# Recognizing a loop-rich site on sulfide dehydrogenase

A surface made mostly of loops poses a mixed chemical problem. At this site on sulfide dehydrogenase from Gammaproteobacteria, nonpolar prolines and isoleucines lie near a glutamine, a glycine-rich stretch and neighboring glutamates. A binder has to cover hydrocarbon while leaving polar groups with either water or a suitable partner. The structures and binding outcomes described here are computational predictions rather than measured results.

The target sequence: MRMIFTLAACAGLMSGPILADELFNQGKDVFQQLAQPSCSICHTLNDAGSSGEIGPKLDDLKPTAEQVANAVTGGVGIMPAFEETLSAEQIKAVAHYVSTASRQ

The starting design, a 91-residue minibinder: DRLEMLEYAREKFDKLVEIAKSGDEKAEQAYLAELKKELEELKKMDVPRFHIIVFMMLILFAEAYIQNPEERPGYRRMFNRFIERARRLVQ

Folding the sequences together gives this model.
């Protein structure tokens, strides 16, 4: 019991909190660096230090992760579709990042 | 005309694709610099905001295309999809 609980607790800690931090940090990297065109050029998001004014200010819009994922995948208006150049994991990461960071 | 601006942007990107086939990085950068200069001239004119935004998007896609030689087919498809979606929105 004692040894099994210790191993399960360690696995739970490494899986849960680390994955959440990893997804947020992956999403920030996608937002700032990996997406091309860069999200930062068009969008303001204070956590990312971006001040783009072509698209809506994300701190004001406060989109849900689903709204971000849909917009990034398929595009909206003049916002390009990124599914040809970002992986599904990268899209999930930036969606999590934007939805979380815009609510800070 | 918005449709004419979208076709103009597509033609400019297709020219970049042709230039890139030679592998001449100087020619690629020179063409990008010409596009950036043209944008600055457009900003001085009384041109609709739509035209400025489309031309800015052209330049951003051109930069992405040049900087990512192993992913060029993907960036070309991404640009073409952008143009097609914009055409449907303005028709």
């Amino acid at each position: 019991m004692r040894m099994i609980f210790t191993l399960a607790a360690c696995a739970g800690l490494m899986s849960g909190p680390i994955l959440a931090d990893e997804l947020f940090n992956q999403g920030k990297d996608v937002f700032q660096q990996l997406a091309q065109p860069s999200c930062s050029i068009c969008h303001t998001l204070n956590d990312a230090g971006s001040s783009g004014e072509i698209g809506p200010k994300l701190d004001d819009l406060k989109p849900t992760a689903e709204q971000v994922a849909n917009a990034v995948t398929g595009g909206v208006g003049i916002m390009p579709a990124f599914e040809e150049t970002l992986s599904a994991e990268q899209i999930k990461a930036v969606a999590h990042y934007v939805s979380t960071a815009s609510r800070q | 005309d918005r449709l004419e601006m979208l076709e103009y942007a597509r033609e400019k990107f297709d020219k970049l694709v042709e230039i890139a086939k030679s592998g001449d990085e100087k020619a690629e950068q020179a063409y990008l610099a010409e596009l950036k200069k043209e944008l600055e001239e457009l900003k001085k004119m009384d041109v609709p905001r739509f035209h400025i935004i489309v031309f800015m998007m052209l330049i951003l896609f051109a930069e992405a295309y040049i900087q990512n030689p192993e992913e060029r087919p993907g960036y070309r498809r991404m640009f073409n999809r952008f143009i097609e979606r914009a055409r449907r929105l303005v028709q």

The binder's third helix lies against target Gln36, Pro37, Ile41, Ile54 and Pro80, and its fourth follows the target from Gly75 to Thr85. Each step edits the best design so far and is ranked against it. Only favored edits are carried forward.

## The rim and the acidic patch

Step 1, Q67S, shortens a glutamine on the third helix that only grazes target Gln36. The calculation is indifferent to the edit. Serine keeps the same faint contact, so the longer side chain appears to contribute little in this setting.

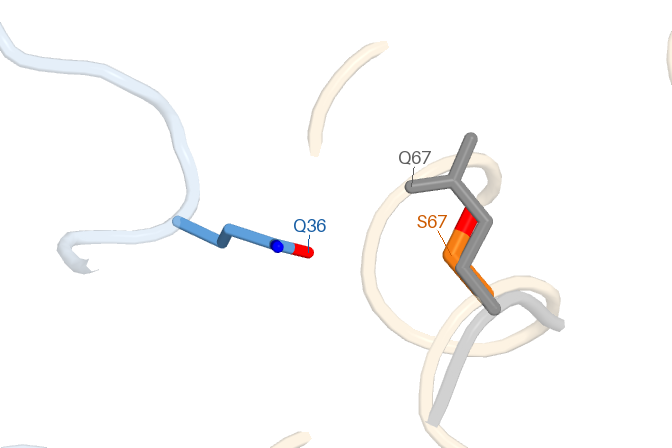
Q67S beside target Gln36, with the old side chain in gray, the new one in orange and the target in blue. These views use one predicted model apiece and draw its polar contacts as dashes; the text goes by what most predictions agree on, which may be fewer bonds.

Step 2, G74D/L89D, places two aspartates on the fourth helix, where binder Gly74 just reaches target Glu84 and Thr85 and binder Leu89 rests on target Gly77. The pair is disfavored, and no reliable pose emerges. Repulsion from Glu84 and the loss of leucine's packing are both plausible causes, but they cannot be separated.

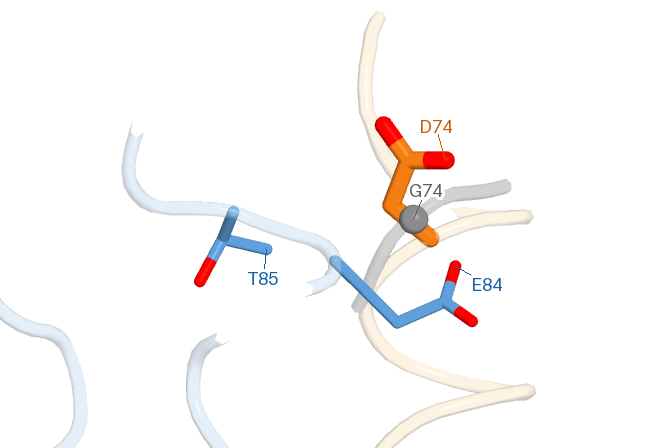
G74D with target Glu84 and Thr85.

In step 3, R77Y replaces an arginine that lies against target Glu84 and forms a salt bridge with it. The calculation disfavors the tyrosine and leaves the binder's placement uncertain. A neutral ring cannot balance a carboxylate's charge, which probably accounts for the result.

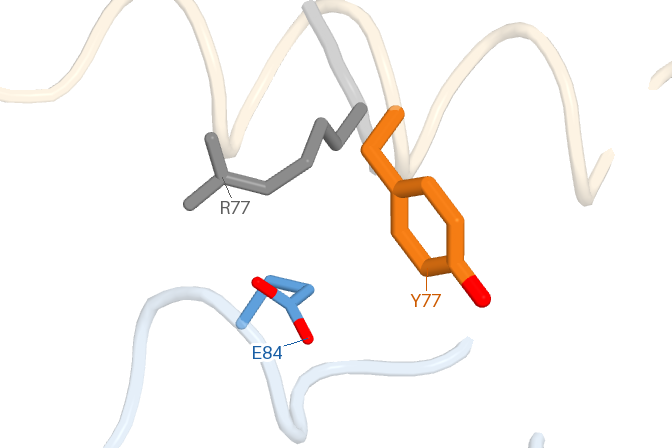
R77Y with target Glu84.

## Behind the binding face

Step 4, L39Y, changes a leucine on the second helix that has no lasting contact with the target. This edit is favored by the calculation and joins the best design so far. Tyrosine makes no lasting contact either, so the interface does not explain the gain. An effect on how the binder's own helices pack is one possibility.

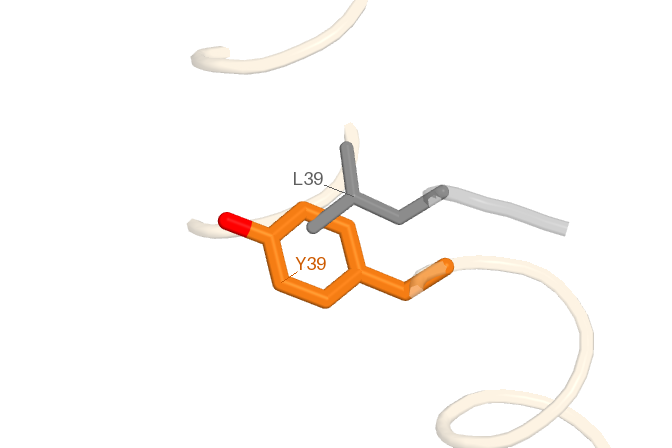
L39Y, with no target residue near enough to be drawn.

## Along the fourth helix

Step 5, F82Y, adds a hydroxyl to the binder ring that sits against target Ile78. The ranking is essentially unchanged, and phenylalanine stays. Tyrosine reaches target Pro80 as well as Ile78, but the extra contact may be offset by the cost of drawing a hydroxyl away from water.

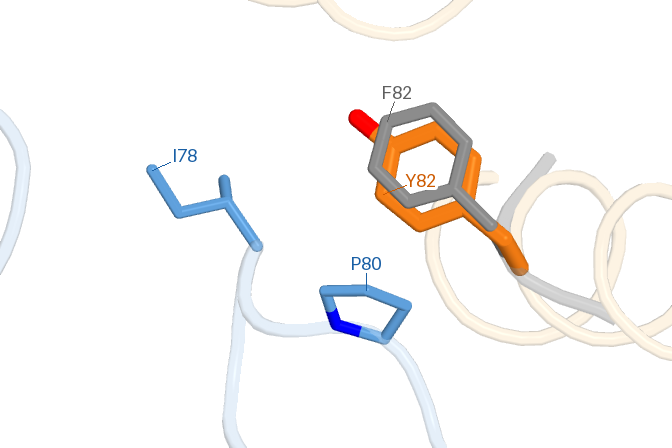
F82Y with target Ile78 and Pro80.

Step 6, R81M/R85M, removes two positive charges from the binder. Its Arg81 leans on target Ala81 and forms a salt bridge with Glu83, while its Arg85 lies over target Gly75 and Val76. The calculation strongly disfavors the variant, which has no dependable pose. Methionine is long and flexible but cannot form an ion pair, making the lost bridge a likely cause, although either edit could contribute.

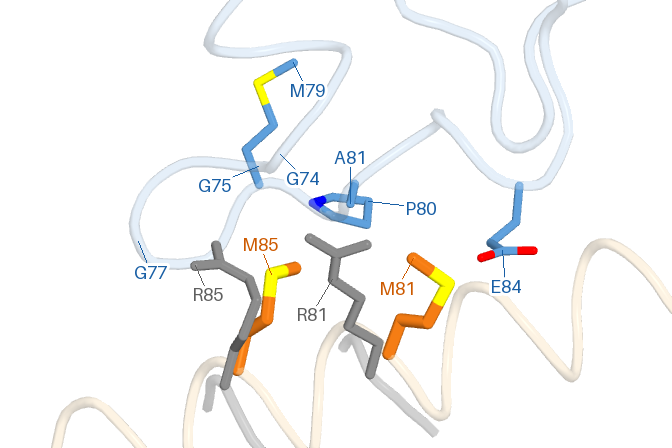
R81M/R85M with target residues including Gly75, Gly77, Ala81 and Glu84.

Step 7, R81Y, changes only the arginine that meets target Ala81 and Glu83. It is strongly disfavored, and the binder cannot be placed with confidence. Both variants with a neutral residue here fare badly, which suggests that a positive charge facing the glutamates matters more than bulk.

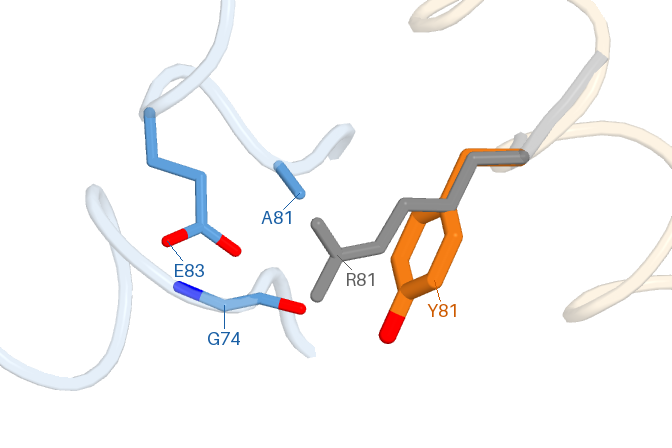
R81Y laid onto the earlier design's pose, with target Gly74, Ala81 and Glu83.

## Between target Gln36 and Thr85

Step 8, N68T, alters a binder loop asparagine that hydrogen-bonds to target Gln36. The calculation disfavors it. Threonine only brushes the glutamine, probably because its short, branched side chain cannot put a polar group where the amide was.

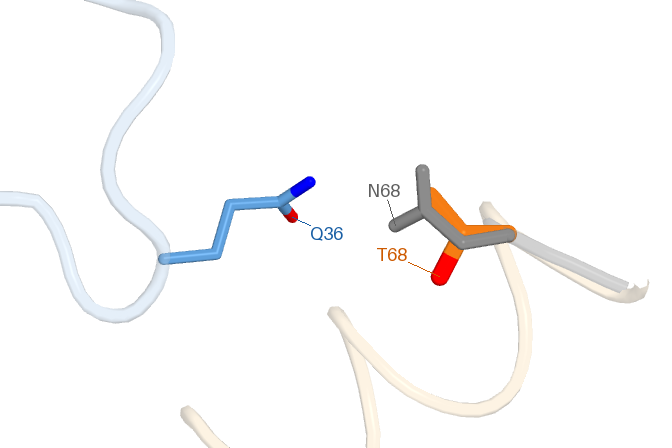
N68T with target Gln36.

Step 9 is Q67L/M78L. Binder Gln67 scarcely meets target Gln36, whereas binder Met78 nestles among target Pro80, Ala81, Phe82 and Thr85. Together the edits are strongly disfavored, and no trustworthy pose results. Branched leucine may fit poorly where the slender methionine lies. The earlier tolerance of serine at position 67 points that way, but a nonpolar residue beside Gln36 could carry its own cost.

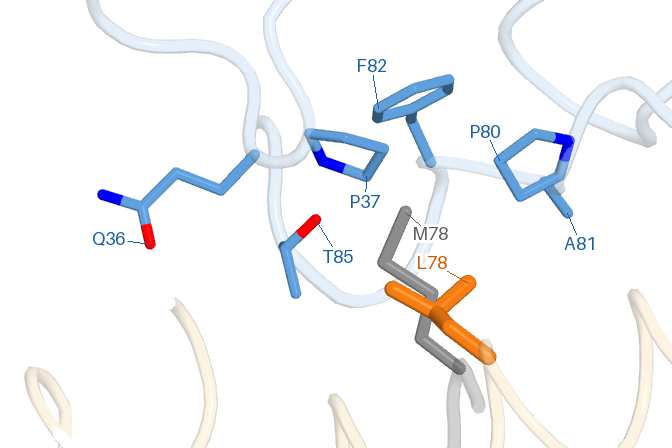
M78L with target Gln36, Pro37, Pro80, Ala81, Phe82 and Thr85.

Step 10, N68E, puts a glutamate in place of the asparagine bonded to target Gln36. The variant is disfavored by the calculation. Glutamate still hydrogen-bonds to Gln36, so that bond alone does not explain the ranking. Taken with the threonine result, this suggests a preference for a neutral amide of asparagine's reach.

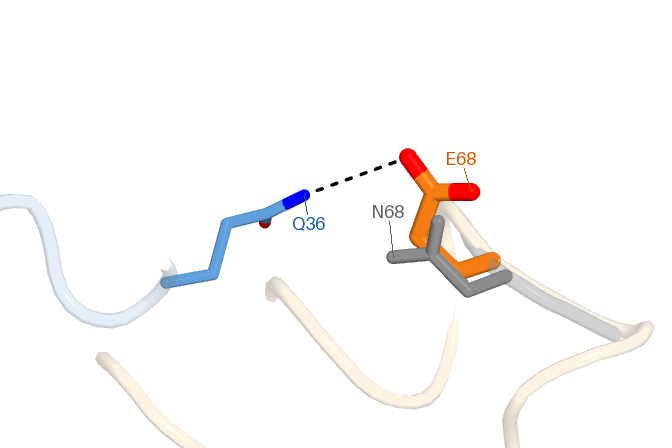
N68E with target Gln36.

In step 11, E71K reverses the charge of a binder loop residue that has no persistent contact with the target. The calculation strongly favors the edit, and it is carried forward with L39Y. Lysine lightly touches target Thr85, and binder Gln67 now hydrogen-bonds to target Gln36. The direct contact seems too small for so large a gain. Replacing a negative charge near the target's acidic loop may ease repulsion and let the neighboring residues settle.

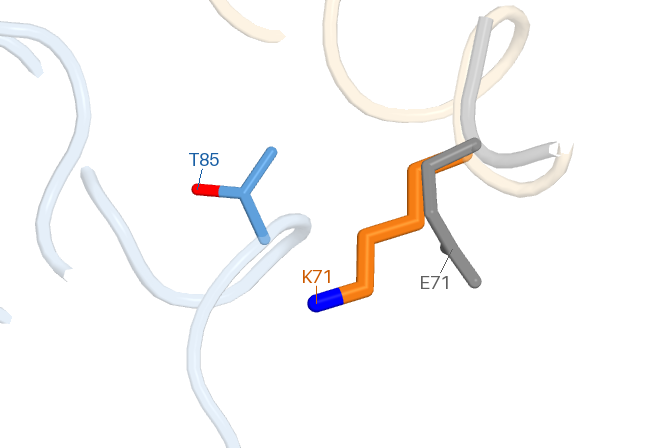
E71K with target Thr85.

## The nonpolar patch and the glycine-rich stretch

Step 12, F61I/R85N, shrinks a side chain on each contact helix. Binder Phe61 covers target Pro37 and Pro80, and binder Arg85 now hydrogen-bonds to the backbone of target Gly74 while lying over Gly75 and Gly77. The pair is favored, and both edits enter the best design so far.

Ile61 retains only target Pro37, and Asn85 just skims target Gly77. Elsewhere, binder Lys71 gains a hydrogen bond to the backbone of target Thr85, and binder Met78 trades target Ala81 for Pro37. Reduced bulk may let the helices seat differently, though this step alone cannot credit either edit.

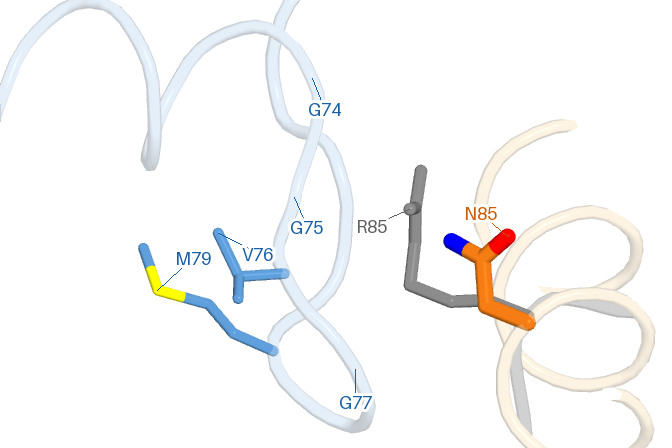
R85N with target Gly74, Gly75, Val76, Gly77 and Met79.

Step 13, I53W/L60V, enlarges binder Ile53, which touches target Ile78, and shortens binder Leu60, which spans target Pro37 and Ile41. This combination is strongly disfavored by the calculation. Tryptophan lies against target Ile54 instead of Ile78, and valine keeps Pro37 but loses Ile41. Either change could be responsible, and since both new residues are hydrophobic, shape is the likely issue.

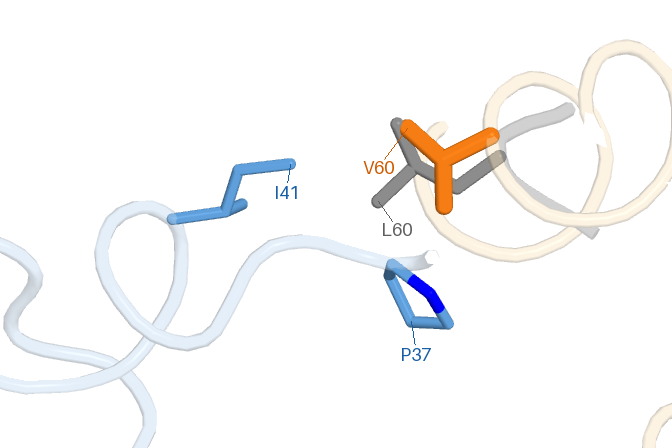
L60V with target Pro37 and Ile41.

Step 14 is N85R/V90A. Binder Asn85 has only a glancing contact with target Gly77, and binder Val90 has no regular partner on the target. The calculation shows no clear preference, so neither edit is kept. Arginine hydrogen-bonds to the backbone of target Gly74, Gly77 and Met79 and lies along Gly75 to Gly77. These contacts may only repay the cost of ordering and desolvating a long, charged side chain.

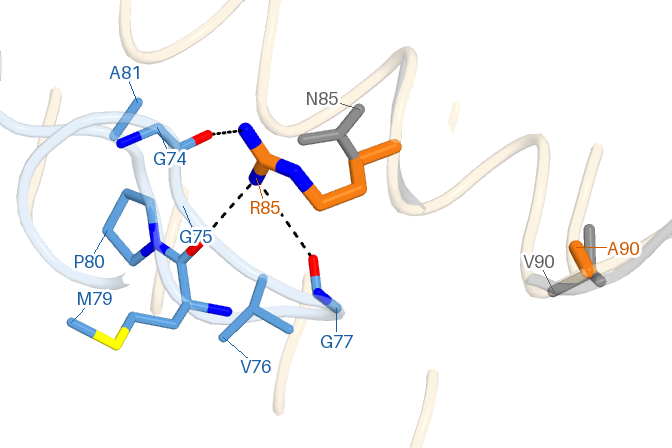
N85R/V90A with target Gly74 to Gly77 and Met79 to Ala81.

In step 15, A64I enlarges an alanine on the third helix that sits against target Gln36. The calculation disfavors this by a wide margin. Isoleucine touches target Gln36 and Pro37, but binder Ile61 loses Pro37, and binder Gln67 and Asn68 lose their hydrogen bonds to Gln36. The added bulk appears to wedge its neighbors away from their partners.

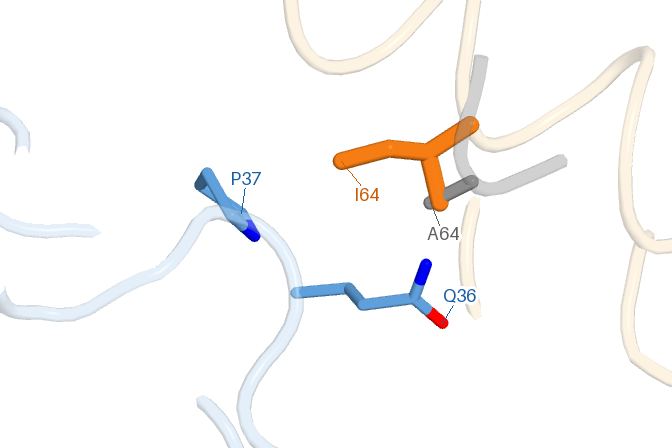
A64I with target Gln36 and Pro37.

Step 16 makes N85R alone, replacing the asparagine that grazes target Gly77. The variant ranks about level with the best design so far, and asparagine remains. Arginine rests on target Gly75 and Gly77 and bonds to the backbone of Gly77 and Met79. Because restoring it changes so little, the gain in step 12 most likely comes from F61I.

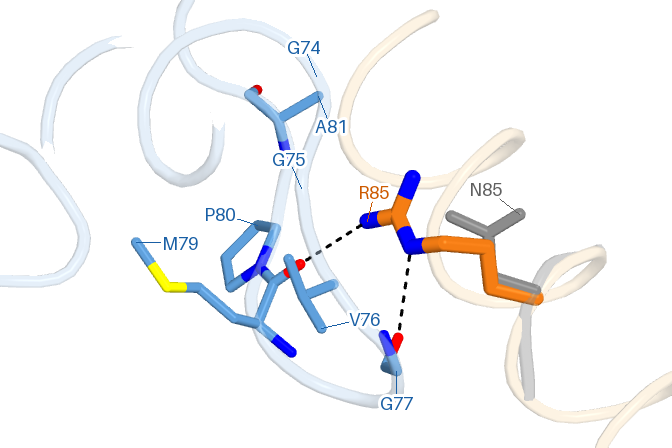
N85R with target residues including Gly75, Gly77 and Met79.

## The flank of the third helix

Step 17, E63K, reverses the charge of a binder glutamate with no sustained target contact. It is neither favored nor disfavored, and is not retained. Lysine also finds no steady partner, which suggests that the value of added positive charge depends on where it sits.

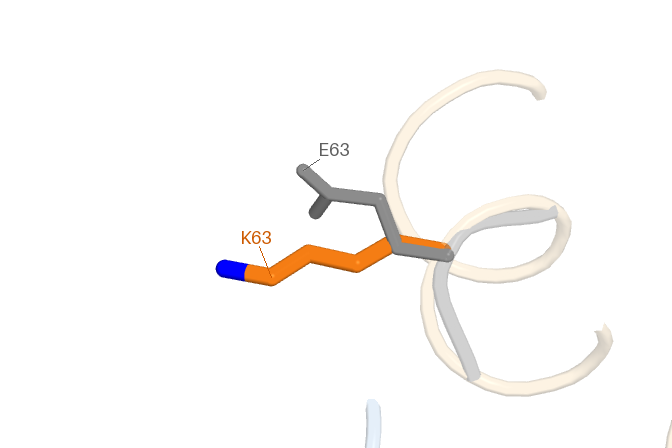
E63K, with no target residue near enough to be drawn.

## What the site asks of a binder

The best design overall carries L39Y/F61I/E71K/R85N. The calculation strongly favors it over the start and predicts its interface with confidence.

Its sequence: DRLEMLEYAREKFDKLVEIAKSGDEKAEQAYLAELKKEYEELKKMDVPRFHIIVFMMLILIAEAYIQNPEKRPGYRRMFNRFIENARRLVQ

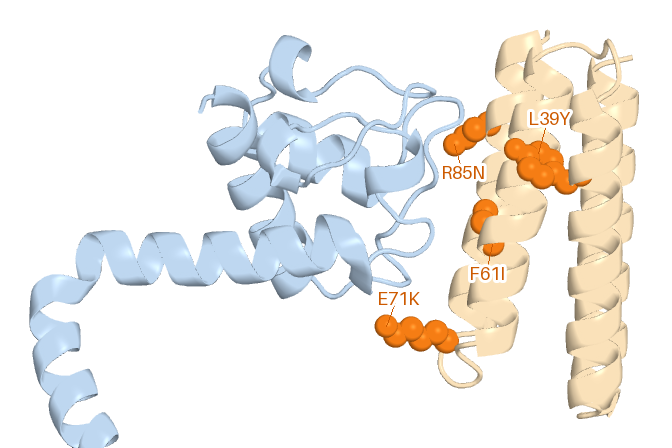
The final complex, with the target in pale blue, the binder in pale orange and the side chains that differ from the start as orange spheres.

The predictions favor a closely fitted nonpolar center. Binder Ile53, Met56, Met57, Leu60, Ile61, Met78 and Phe82 cover target Pro37, Ile41, Ile54, Ile78 and Pro80, with binder Leu89 on target Gly77 at the edge. Isoleucine appears preferable to phenylalanine at position 61, and position 82 accepts phenylalanine or tyrosine. Away from the target, tyrosine is favored at position 39.

Around target Gln36, the calculation prefers a small residue at binder position 64 and asparagine at 68, with binder Gln67 and Tyr75 adding hydrogen bonds. Facing target Glu83, Glu84 and Thr85, it favors positive charge from binder Lys71, Arg77 and Arg81. The glycine-rich stretch seems less demanding, accepting asparagine or arginine at binder position 85.

The changes to avoid, by these predictions, are neutral replacements for Arg77 or Arg81, glutamate at 68 or 71, and bulk at 64. The pairs I53W/L60V, Q67L/M78L and G74D/L89D are also disfavored, although the share of each edit is unresolved.